Q: What are the target and the starting design?

A: The target is a MoaF-related domain-containing protein from Enterobacterales: MHSNIYPFVYKAYVFDYDGFVARVTFISETEINFEVLFGPAKGSVGNATYSTQQVSETQYLITWQEEDGGTVVHLDDFVKGQSYSHYTNARHEFFVMNGSICEVIA

The starting binder is a nanobody: QVKLEESGGGLVQAGGSLRLSCAASGRSFSIYSMGWFRQTPGKERELVAAIYAADGSTHYADSVKGRFTISRDNAKSTVYLQMNSLKPEDTAVYYCAAARYGPGYGYWGPGTQVTVSS

Predicted starting complex, target first:
Amino acid sequence: MHSNIYPFVYKAYVFDYDGFVARVTFISETEINFEVLFGPAKGSVGNATYSTQQVSETQYLITWQEEDGGTVVHLDDFVKGQSYSHYTNARHEFFVMNGSICEVIA
Amino acid sequence: QVKLEESGGGLVQAGGSLRLSCAASGRSFSIYSMGWFRQTPGKERELVAAIYAADGSTHYADSVKGRFTISRDNAKSTVYLQMNSLKPEDTAVYYCAAARYGPGYGYWGPGTQVTVSS
């Protein structure tokens, strides 16, 4: 029977997509906080409600919509430290990125 | 959604000054990093100045450093570009842009023409 908590919940990770770097904190099973660490929007912060679909033992589809209507879709492997991110902003610009995931240890 | 509209462009003599304004409408202006870009025909848009939302720090292209100043007024949801000691090579369409997330500036105004006569 399903457990109630995915392994990334209550943890923070840095997603590095070569020229765009963000820290995402999984505050709960449904809420994240993000901070842009590098890129045009460096220092930008926000909260979002996210959903998760586990698609293999180690891979998760993690999605959220930002307050401005931008849509973020991740395919994340926290074991291999690999992420694919597809981002469509509110003005319909589309970004296809891949990069690394590193857990933030206090 | 943020919508941006520039004003303050026009014709000015070399050595003169102009102040561009960019009015933002929509919620949460203060969370957006803002930039001014310019474009001449046949060239790519170039970043002229940026001001970051988190700490208000600024960045300028070398070609305008010391002559142009970017500033913002969060209460009025407006970003400014004060352009002093203008040169004919500053002639361009100037665009206001905003960034919230991702690798680029995602929100753009329609642009305002600045023409500097010699």
């Amino acid at each position: 029977m399903h457990s109630n908590i995915y392994p990334f919940v209550y943890k923070a990770y840095v997603f590095d997509y070569d020229g765009f770097v963000a820290r995402v904190t999984f505050i709960s099973e449904t809420e994240i906080n993000f901070e842009v660490l590098f890129g045009p929007a460096k220092g930008s912060v926000g909260n979002a409600t996210y959903s998760t679909q586990q698609v293999s033992e180690t891979q998760y589809l993690i999605t959220w919509q930002e307050e401005d209507g931008g849509t973020v879709v991740h395919l994340d492997d926290f074991v291999k430290g690999q992420s694919y991110s597809h981002y469509t902003n509110a003005r319909h610009e589309f970004f296809v990125m891949n990069g690394s995931i590193c857990e933030v240890i206090a | 959604q943020v919508k941006l509209e520039e004003s303050g462009g026009g014709l000015v003599q070399a050595g003169g000054s102009l102040r561009l304004s960019c009015a933002a409408s929509g919620r949460s202006f203060s969370i957006y990093s803002m930039g001014w870009f310019r474009q001449t025909p046949g060239k790519e848009r170039e970043l002229v100045a940026a001001i970051y939302a988190a700490d208000g720090s600024t960045h300028y292209a070398d070609s305008v450093k010391g002559r142009f100043t970017i500033s913002r007024d969060n209460a009025k949801s407006t970003v400014y570009l004060q352009m002093n000691s203008l040169k004919p090579e500053d002639t361009a369409v100037y665009y206001c842009a905003a960034a919230r997330y991702g690798p680029g500036y995602g929100y753009w105004g329609p642009g305002t023409q600045v023409t500097v006569s010699s």

Numbering runs sequentially along each chain, not by an antibody scheme. All structures and binding effects here are computed, not measured, and may be mistaken.

Q: How does the nanobody sit?

A: Mostly on its CDR3 loop. Arg100 hydrogen-bonds to the target's Ser44 and Val45 and forms a salt bridge with Glu67. Tyr101 and Pro103 lie against a largely aromatic patch that includes the target's Phe20, Phe34, Tyr87 and Phe95. Ala99 and Tyr105 meet the target loop around Pro40, and Tyr107 reaches its Asp68, Ala90 and Arg91. This design is the first incumbent, the best so far, which each new design builds on and is compared with.

Q: Can you tell me whether serine in place of Arg100, with histidine in place of Gly102, improves or worsens binding?

A: It worsens predicted binding greatly, and no reliable pose emerges. Serine cannot reproduce arginine's salt bridge, and histidine adds bulk where glycine grazes the target's Phe20, Pro40 and Tyr87. Either could be responsible.

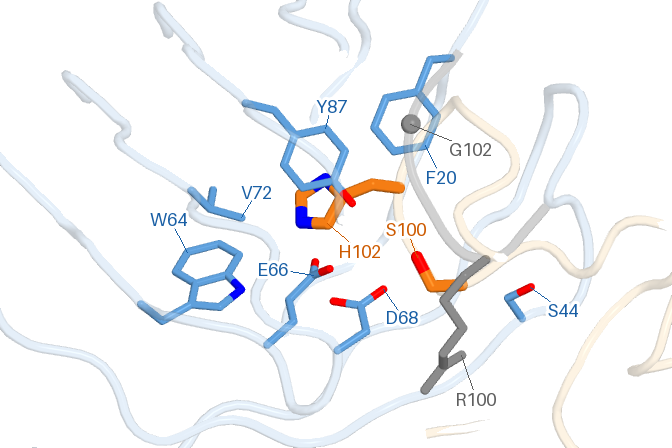
Serine for Arg100 and histidine for Gly102 near the target's Phe20, Ser44 and Tyr87, with old side chains gray, new ones orange and target residues blue. Here and below, any dashes link polar atoms that lie close in one sampled model; the text follows the consensus of the predictions, so the two can differ.

Q: Say whether leucine in place of Tyr101 raises binding.

A: It doesn't; predicted binding falls, and the pose is uncertain. Tyrosine rests on the target's Phe20, Phe34, Glu66, Val72 and Tyr87, and leucine probably covers that surface less well than a flat ring.

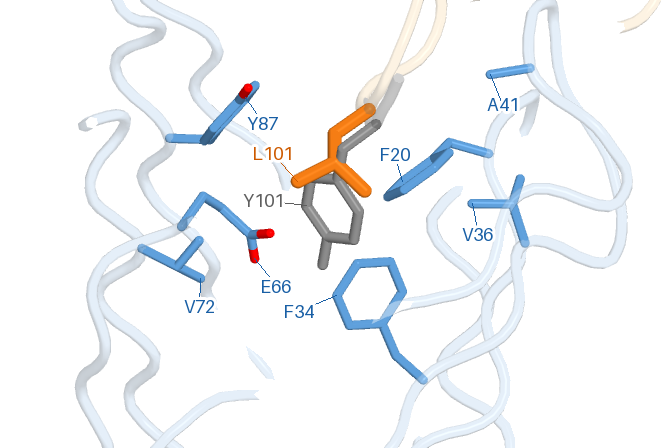
Leucine for Tyr101, with the target's Phe20, Phe34 and Tyr87.

Q: Is the design with phenylalanine in place of Tyr52 a weaker or stronger partner?

A: Weaker, the prediction says, with no dependable pose. This CDR2 tyrosine only brushes the target's Gly39, Pro40 and Lys42, so the contacts don't explain why its hydroxyl matters.

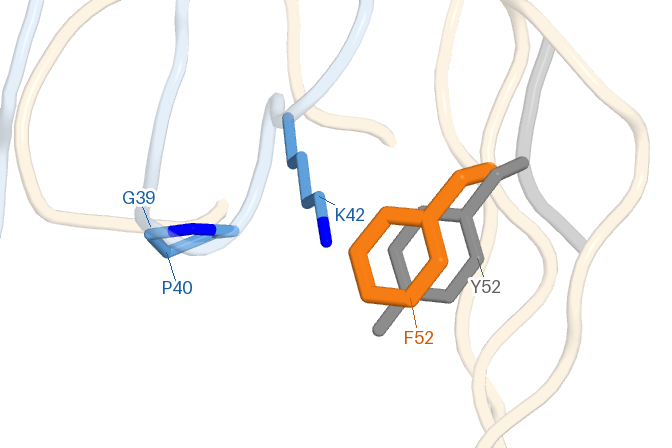
Phenylalanine for Tyr52, with the target's Gly39, Pro40 and Lys42.

Q: Would you expect aspartate in place of Gly106 to help engage the target?

A: Yes, it is expected to help, and this becomes the incumbent. Glycine skims the target's Asn89, Arg91 and Glu93; aspartate is just as lightly in touch with Tyr87, Asn89 and Arg91. A side chain here may steady CDR3, but no new bond accounts for the gain.

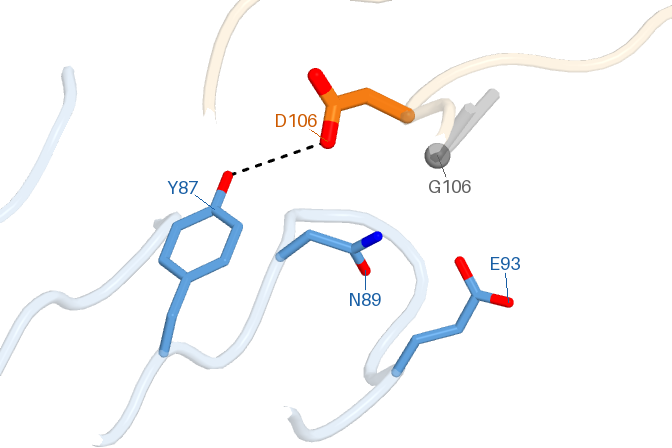
Aspartate for Gly106, with the target's Tyr87, Asn89 and Glu93.

Q: Is binding impaired by asparagine in place of Ser33?

A: No, it's preserved in the model, and the incumbent stays. In CDR1, serine hardly reaches the target's Pro40 to Lys42, whereas asparagine hydrogen-bonds to the backbone of Pro40 and Lys42 and rests on Ala41. Losses may offset this: the binder's Arg27 gives up a salt bridge it makes to Glu67 in the incumbent, and Tyr101 leaves Phe20 and Val72.

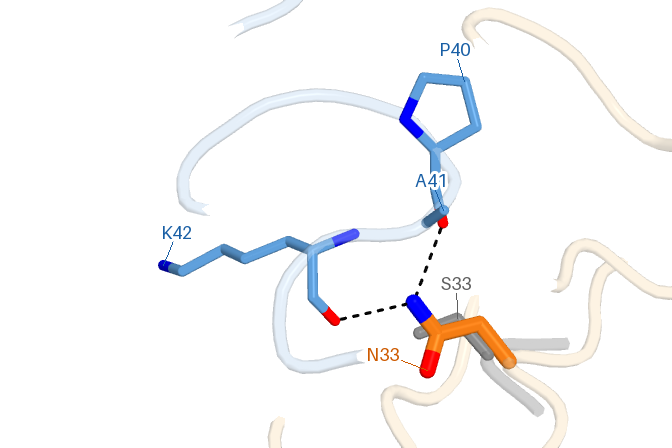
Asparagine for Ser33, with the target's Pro40, Ala41 and Lys42.

Q: Does phenylalanine in place of Gly102 improve or worsen binding?

A: It worsens it sharply in the prediction, leaving no credible pose. Glycine lies close to the target's Phe20 and Tyr87, where there may be no room for a ring.

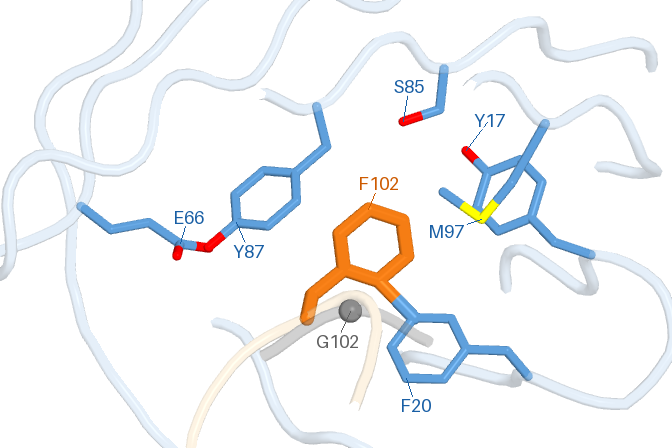
Phenylalanine for Gly102, with the target's Phe20, Tyr87 and Met97.

Q: Say whether threonine in place of Gly102 raises binding.

A: It doesn't; computed binding drops steeply, again without a settled pose. Even a modest side chain fares badly, suggesting tight space or a backbone turn that needs glycine.

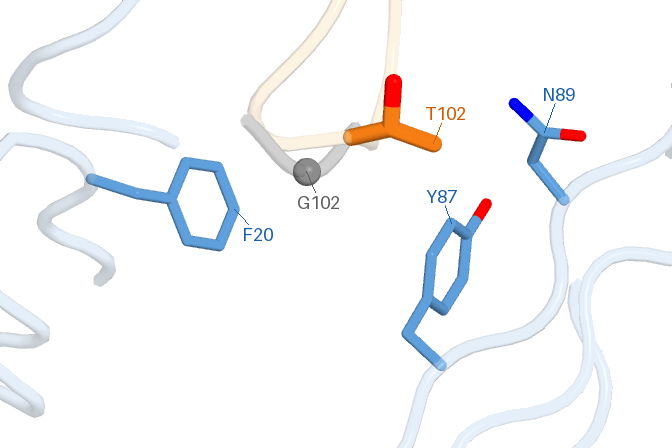
Threonine for Gly102, with the target's Phe20, Tyr87 and Asn89.

Q: Does serine in place of Ala54 make a weaker or stronger partner?

A: Neither, as modelled, so it isn't kept. Both small side chains sit against the target's Gly43 from CDR2, and the hydroxyl adds no new contact.

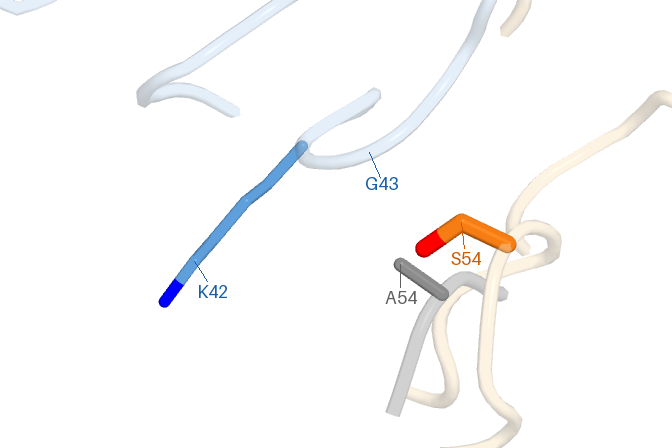
Serine for Ala54, with the target's Lys42 and Gly43.

Q: Would you expect phenylalanine in place of Tyr101 to help?

A: No, predicted engagement seems unaffected, and tyrosine stays. The ring keeps the target's Phe34 but trades Phe20, Val36, Val72 and Tyr87 for Val45, Gly46 and Glu66. The binder's Pro103 picks up Tyr87, while Arg27 loses its salt bridge and Arg100 a hydrogen bond to Ser44. The ring seems to matter more than its hydroxyl.

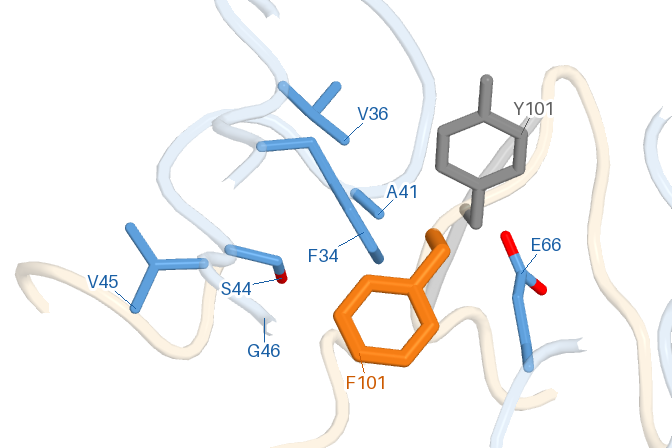
Phenylalanine for Tyr101, with the target's Phe34, Val45 and Glu66.

Q: Is binding impaired by methionine in place of Gly104?

A: Yes, it is predicted to be. Glycine just grazes the target's Pro40 and Phe95. Methionine presses on Phe95, but contacts shift elsewhere: the binder's Arg100 replaces Arg27 at Glu67 and loses a hydrogen bond to Ser44, and Ala99 leaves Ala41. The bulk may unsettle CDR3.

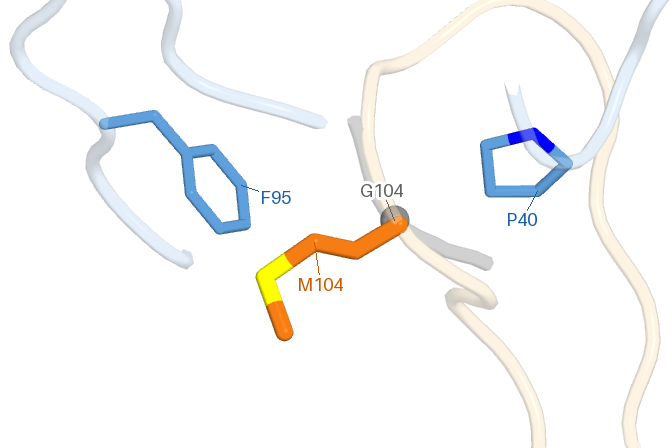
Methionine for Gly104, with the target's Pro40 and Phe95.

Q: Can you tell me whether asparagine in place of Ser33, with leucine in place of Asp106, improves or worsens binding?

A: The pair improves predicted binding and gives the new incumbent. Asn33 again bonds to the target's Pro40 and Lys42 backbone. Where aspartate made glancing contact, leucine nestles against Asn89, Ala90 and Arg91, and its backbone hydrogen-bonds to Arg91. The binder's Arg100 also takes over Glu67 from Arg27. Asparagine alone was neutral, which points to leucine, though the two may work together.

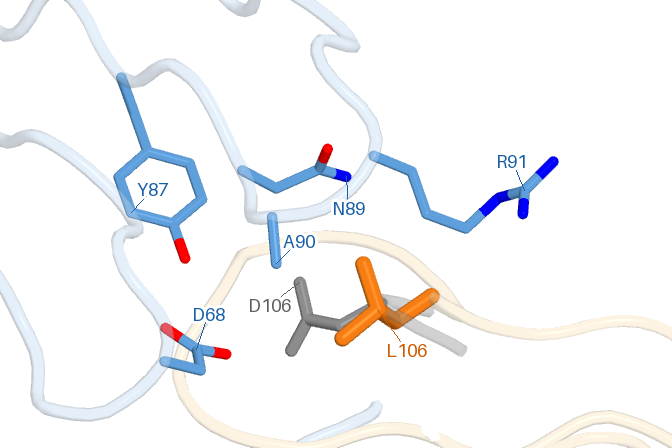
Leucine for Asp106, with the target's Asn89, Ala90 and Arg91.

Q: Say whether arginine in place of Tyr107 raises binding.

A: It doesn't; it lowers modelled binding greatly. Tyrosine lies against the target's Arg91. Arginine does too, but brings a second positive charge close, so repulsion is the likely cause. The binder's Leu106 also slips off Ala90.

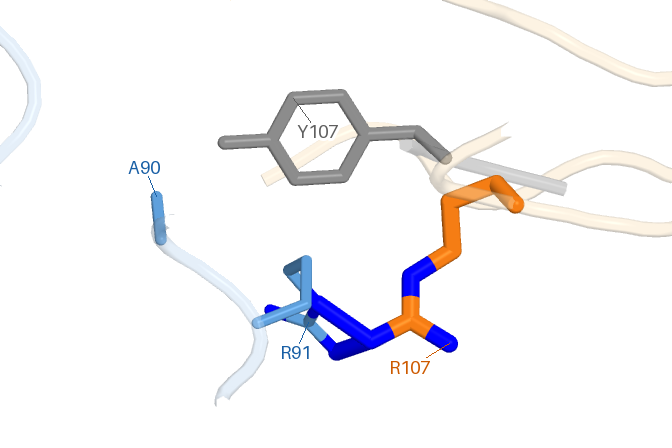
Arginine for Tyr107, with the target's Ala90 and Arg91.

Q: With arginine in place of Gly104 and asparagine in place of Tyr107, is the partner weaker or stronger?

A: Much weaker, by prediction, with no trustworthy pose. One change adds bulk beside the target's Pro40 and Phe95, and the other removes the ring from Arg91. Their effects can't be separated.

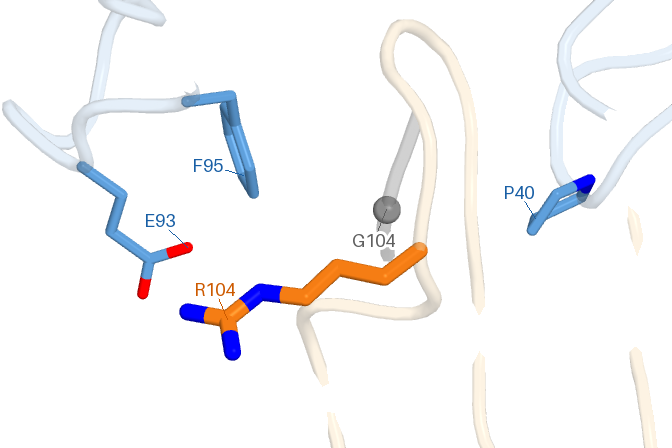
Arginine for Gly104, with the target's Pro40, Glu93 and Phe95.

Q: Would you expect valine in place of Ile31 to help?

A: Yes, it should help, the model says, and it joins the incumbent. Neither side chain at this CDR1 position keeps a steady hold on the target, so the contacts offer no explanation.

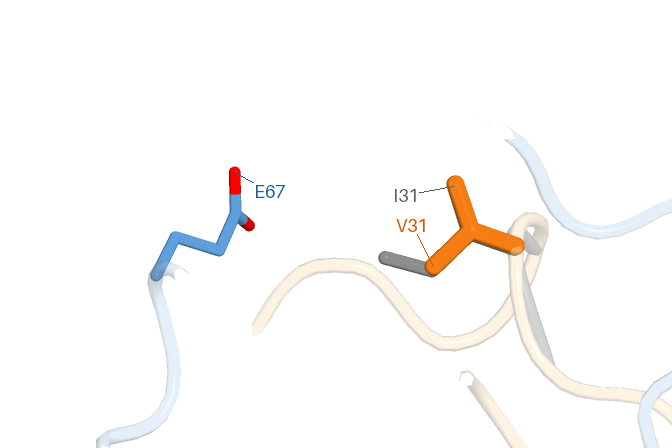
Valine for Ile31, with the target's Glu67.

Q: On this incumbent, is binding impaired by phenylalanine in place of Tyr101?

A: No, predicted binding is preserved, and tyrosine stays. Both rings lie against the target's Phe34, Glu66, Glu67 and Asp68. Only the hydrogen bond to Glu67 goes, and it appears dispensable.

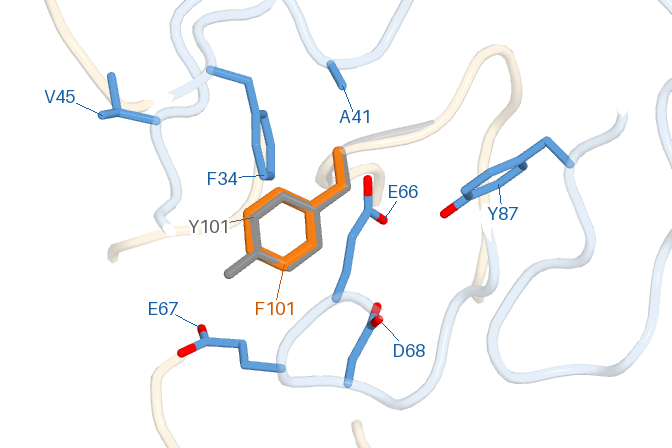
Phenylalanine for Tyr101, with the target's Phe34, Glu66, Glu67 and Asp68.

Q: Does isoleucine in place of Asn33 improve or worsen binding?

A: It worsens computed binding badly, and the pose becomes unreliable. Isoleucine's side chain cannot hydrogen-bond to the target's Pro40 and Lys42 backbone, and its branching may crowd that loop.

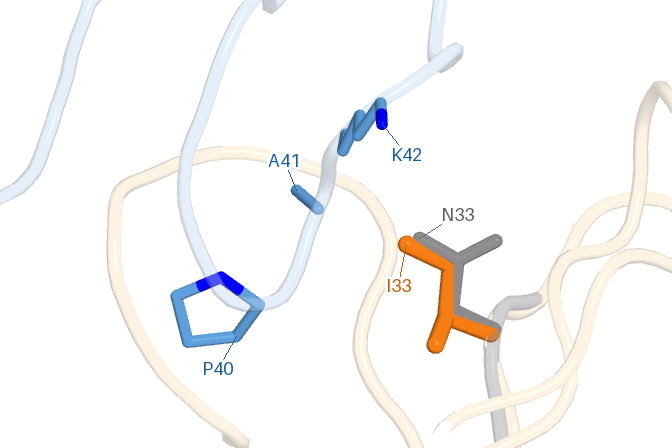
Isoleucine for Asn33, laid onto the earlier design's pose, with the target's Pro40, Ala41 and Lys42.

Q: Say whether threonine in place of Tyr101 raises binding.

A: It doesn't; the prediction is lower. Threonine keeps the target's Phe34 and hydrogen-bonds to Glu66, but loses Glu67 and Asp68, and the binder's Arg100 swaps its salt bridge for a backbone bond to Ser44. Like leucine, it probably cannot fill the ring's space.

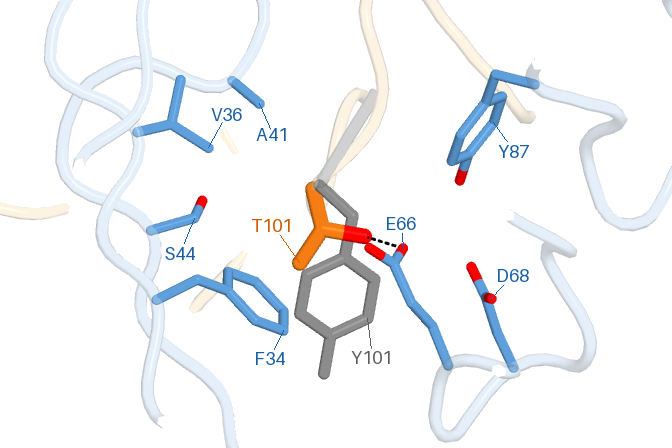
Threonine for Tyr101, with the target's Phe34, Glu66 and Asp68.

Q: Do histidine in place of Tyr101 and aspartate in place of Leu106 make a weaker or stronger partner?

A: Far weaker, as modelled. Histidine keeps the target's Phe34 and Glu66 and hydrogen-bonds to Ser44, but loses Glu67 and Asp68. Aspartate bonds to Asn89 and keeps the backbone bond to Arg91, yet no longer packs against Ala90 or Arg91. The new polar bonds apparently don't repay the lost packing, though neither change can be blamed alone.

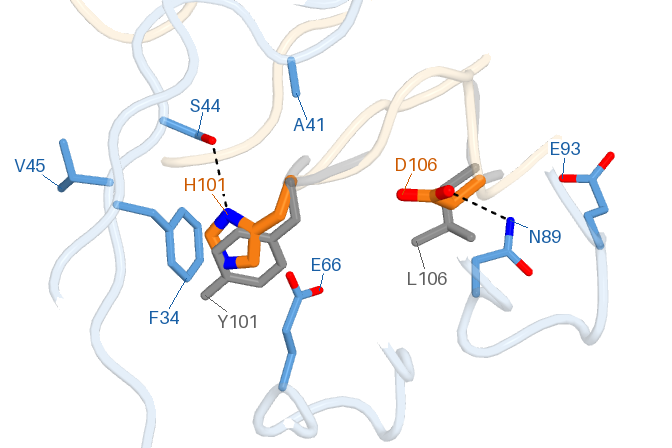
Histidine for Tyr101 and aspartate for Leu106, with the target's Phe34, Ser44 and Asn89.

Q: Would you expect tyrosine in place of Asn33 to help?

A: No, it is expected to hinder engagement severely, and no convincing pose forms. The ring is probably too large for the spot where asparagine bonds to the target's Pro40 and Lys42.

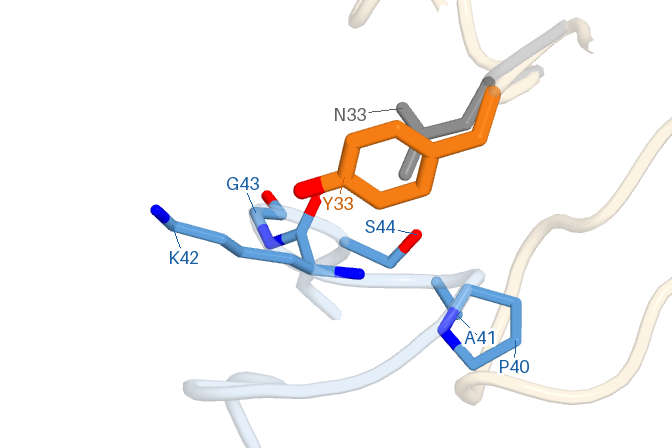
Tyrosine for Asn33, laid onto the earlier design's pose, with the target's Pro40 to Ser44.

Q: Which design is best overall?

A: The one with valine in place of Ile31, asparagine in place of Ser33 and leucine in place of Gly106. It is predicted to bind far better than the start, with a confidently modelled interface: QVKLEESGGGLVQAGGSLRLSCAASGRSFSVYNMGWFRQTPGKERELVAAIYAADGSTHYADSVKGRFTISRDNAKSTVYLQMNSLKPEDTAVYYCAAARYGPGYLYWGPGTQVTVSS

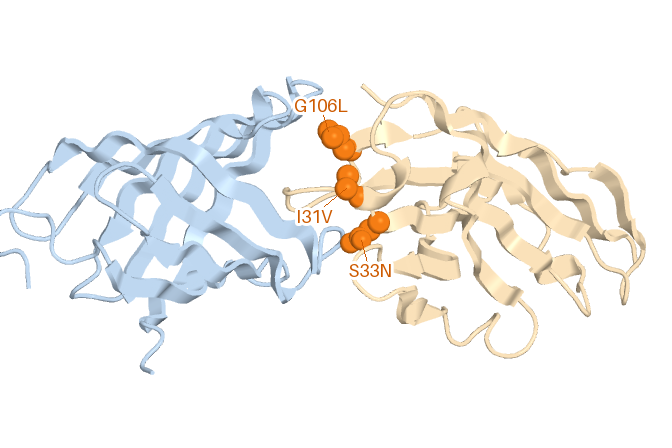
The final complex, with the target pale blue, the binder pale orange and side chains that differ from the start as orange spheres.

Q: What does this target want from a binder?

A: The predictions favor an interface led by CDR3, with tyrosine or phenylalanine at 101 against the target's Phe34 and Glu66 to Asp68. Beside it, Arg100 pairs with the target's Glu67 and Pro103 covers its Phe20, Tyr87, Phe95 and Met97, though neither is tested alone. They favor leucine at 106 along the target's Asn89 to Arg91, and tyrosine at 107 against Arg91. Outside CDR3, they favor a small polar residue at 33, notably asparagine facing the backbone of the target's Pro40 loop, plus valine at 31 and tyrosine at 52 for reasons that remain unclear. They disfavor replacing glycine at 102 or 104, losing the ring at 101, putting bulky side chains at 33, and placing a positive charge at 107 beside the target's Arg91.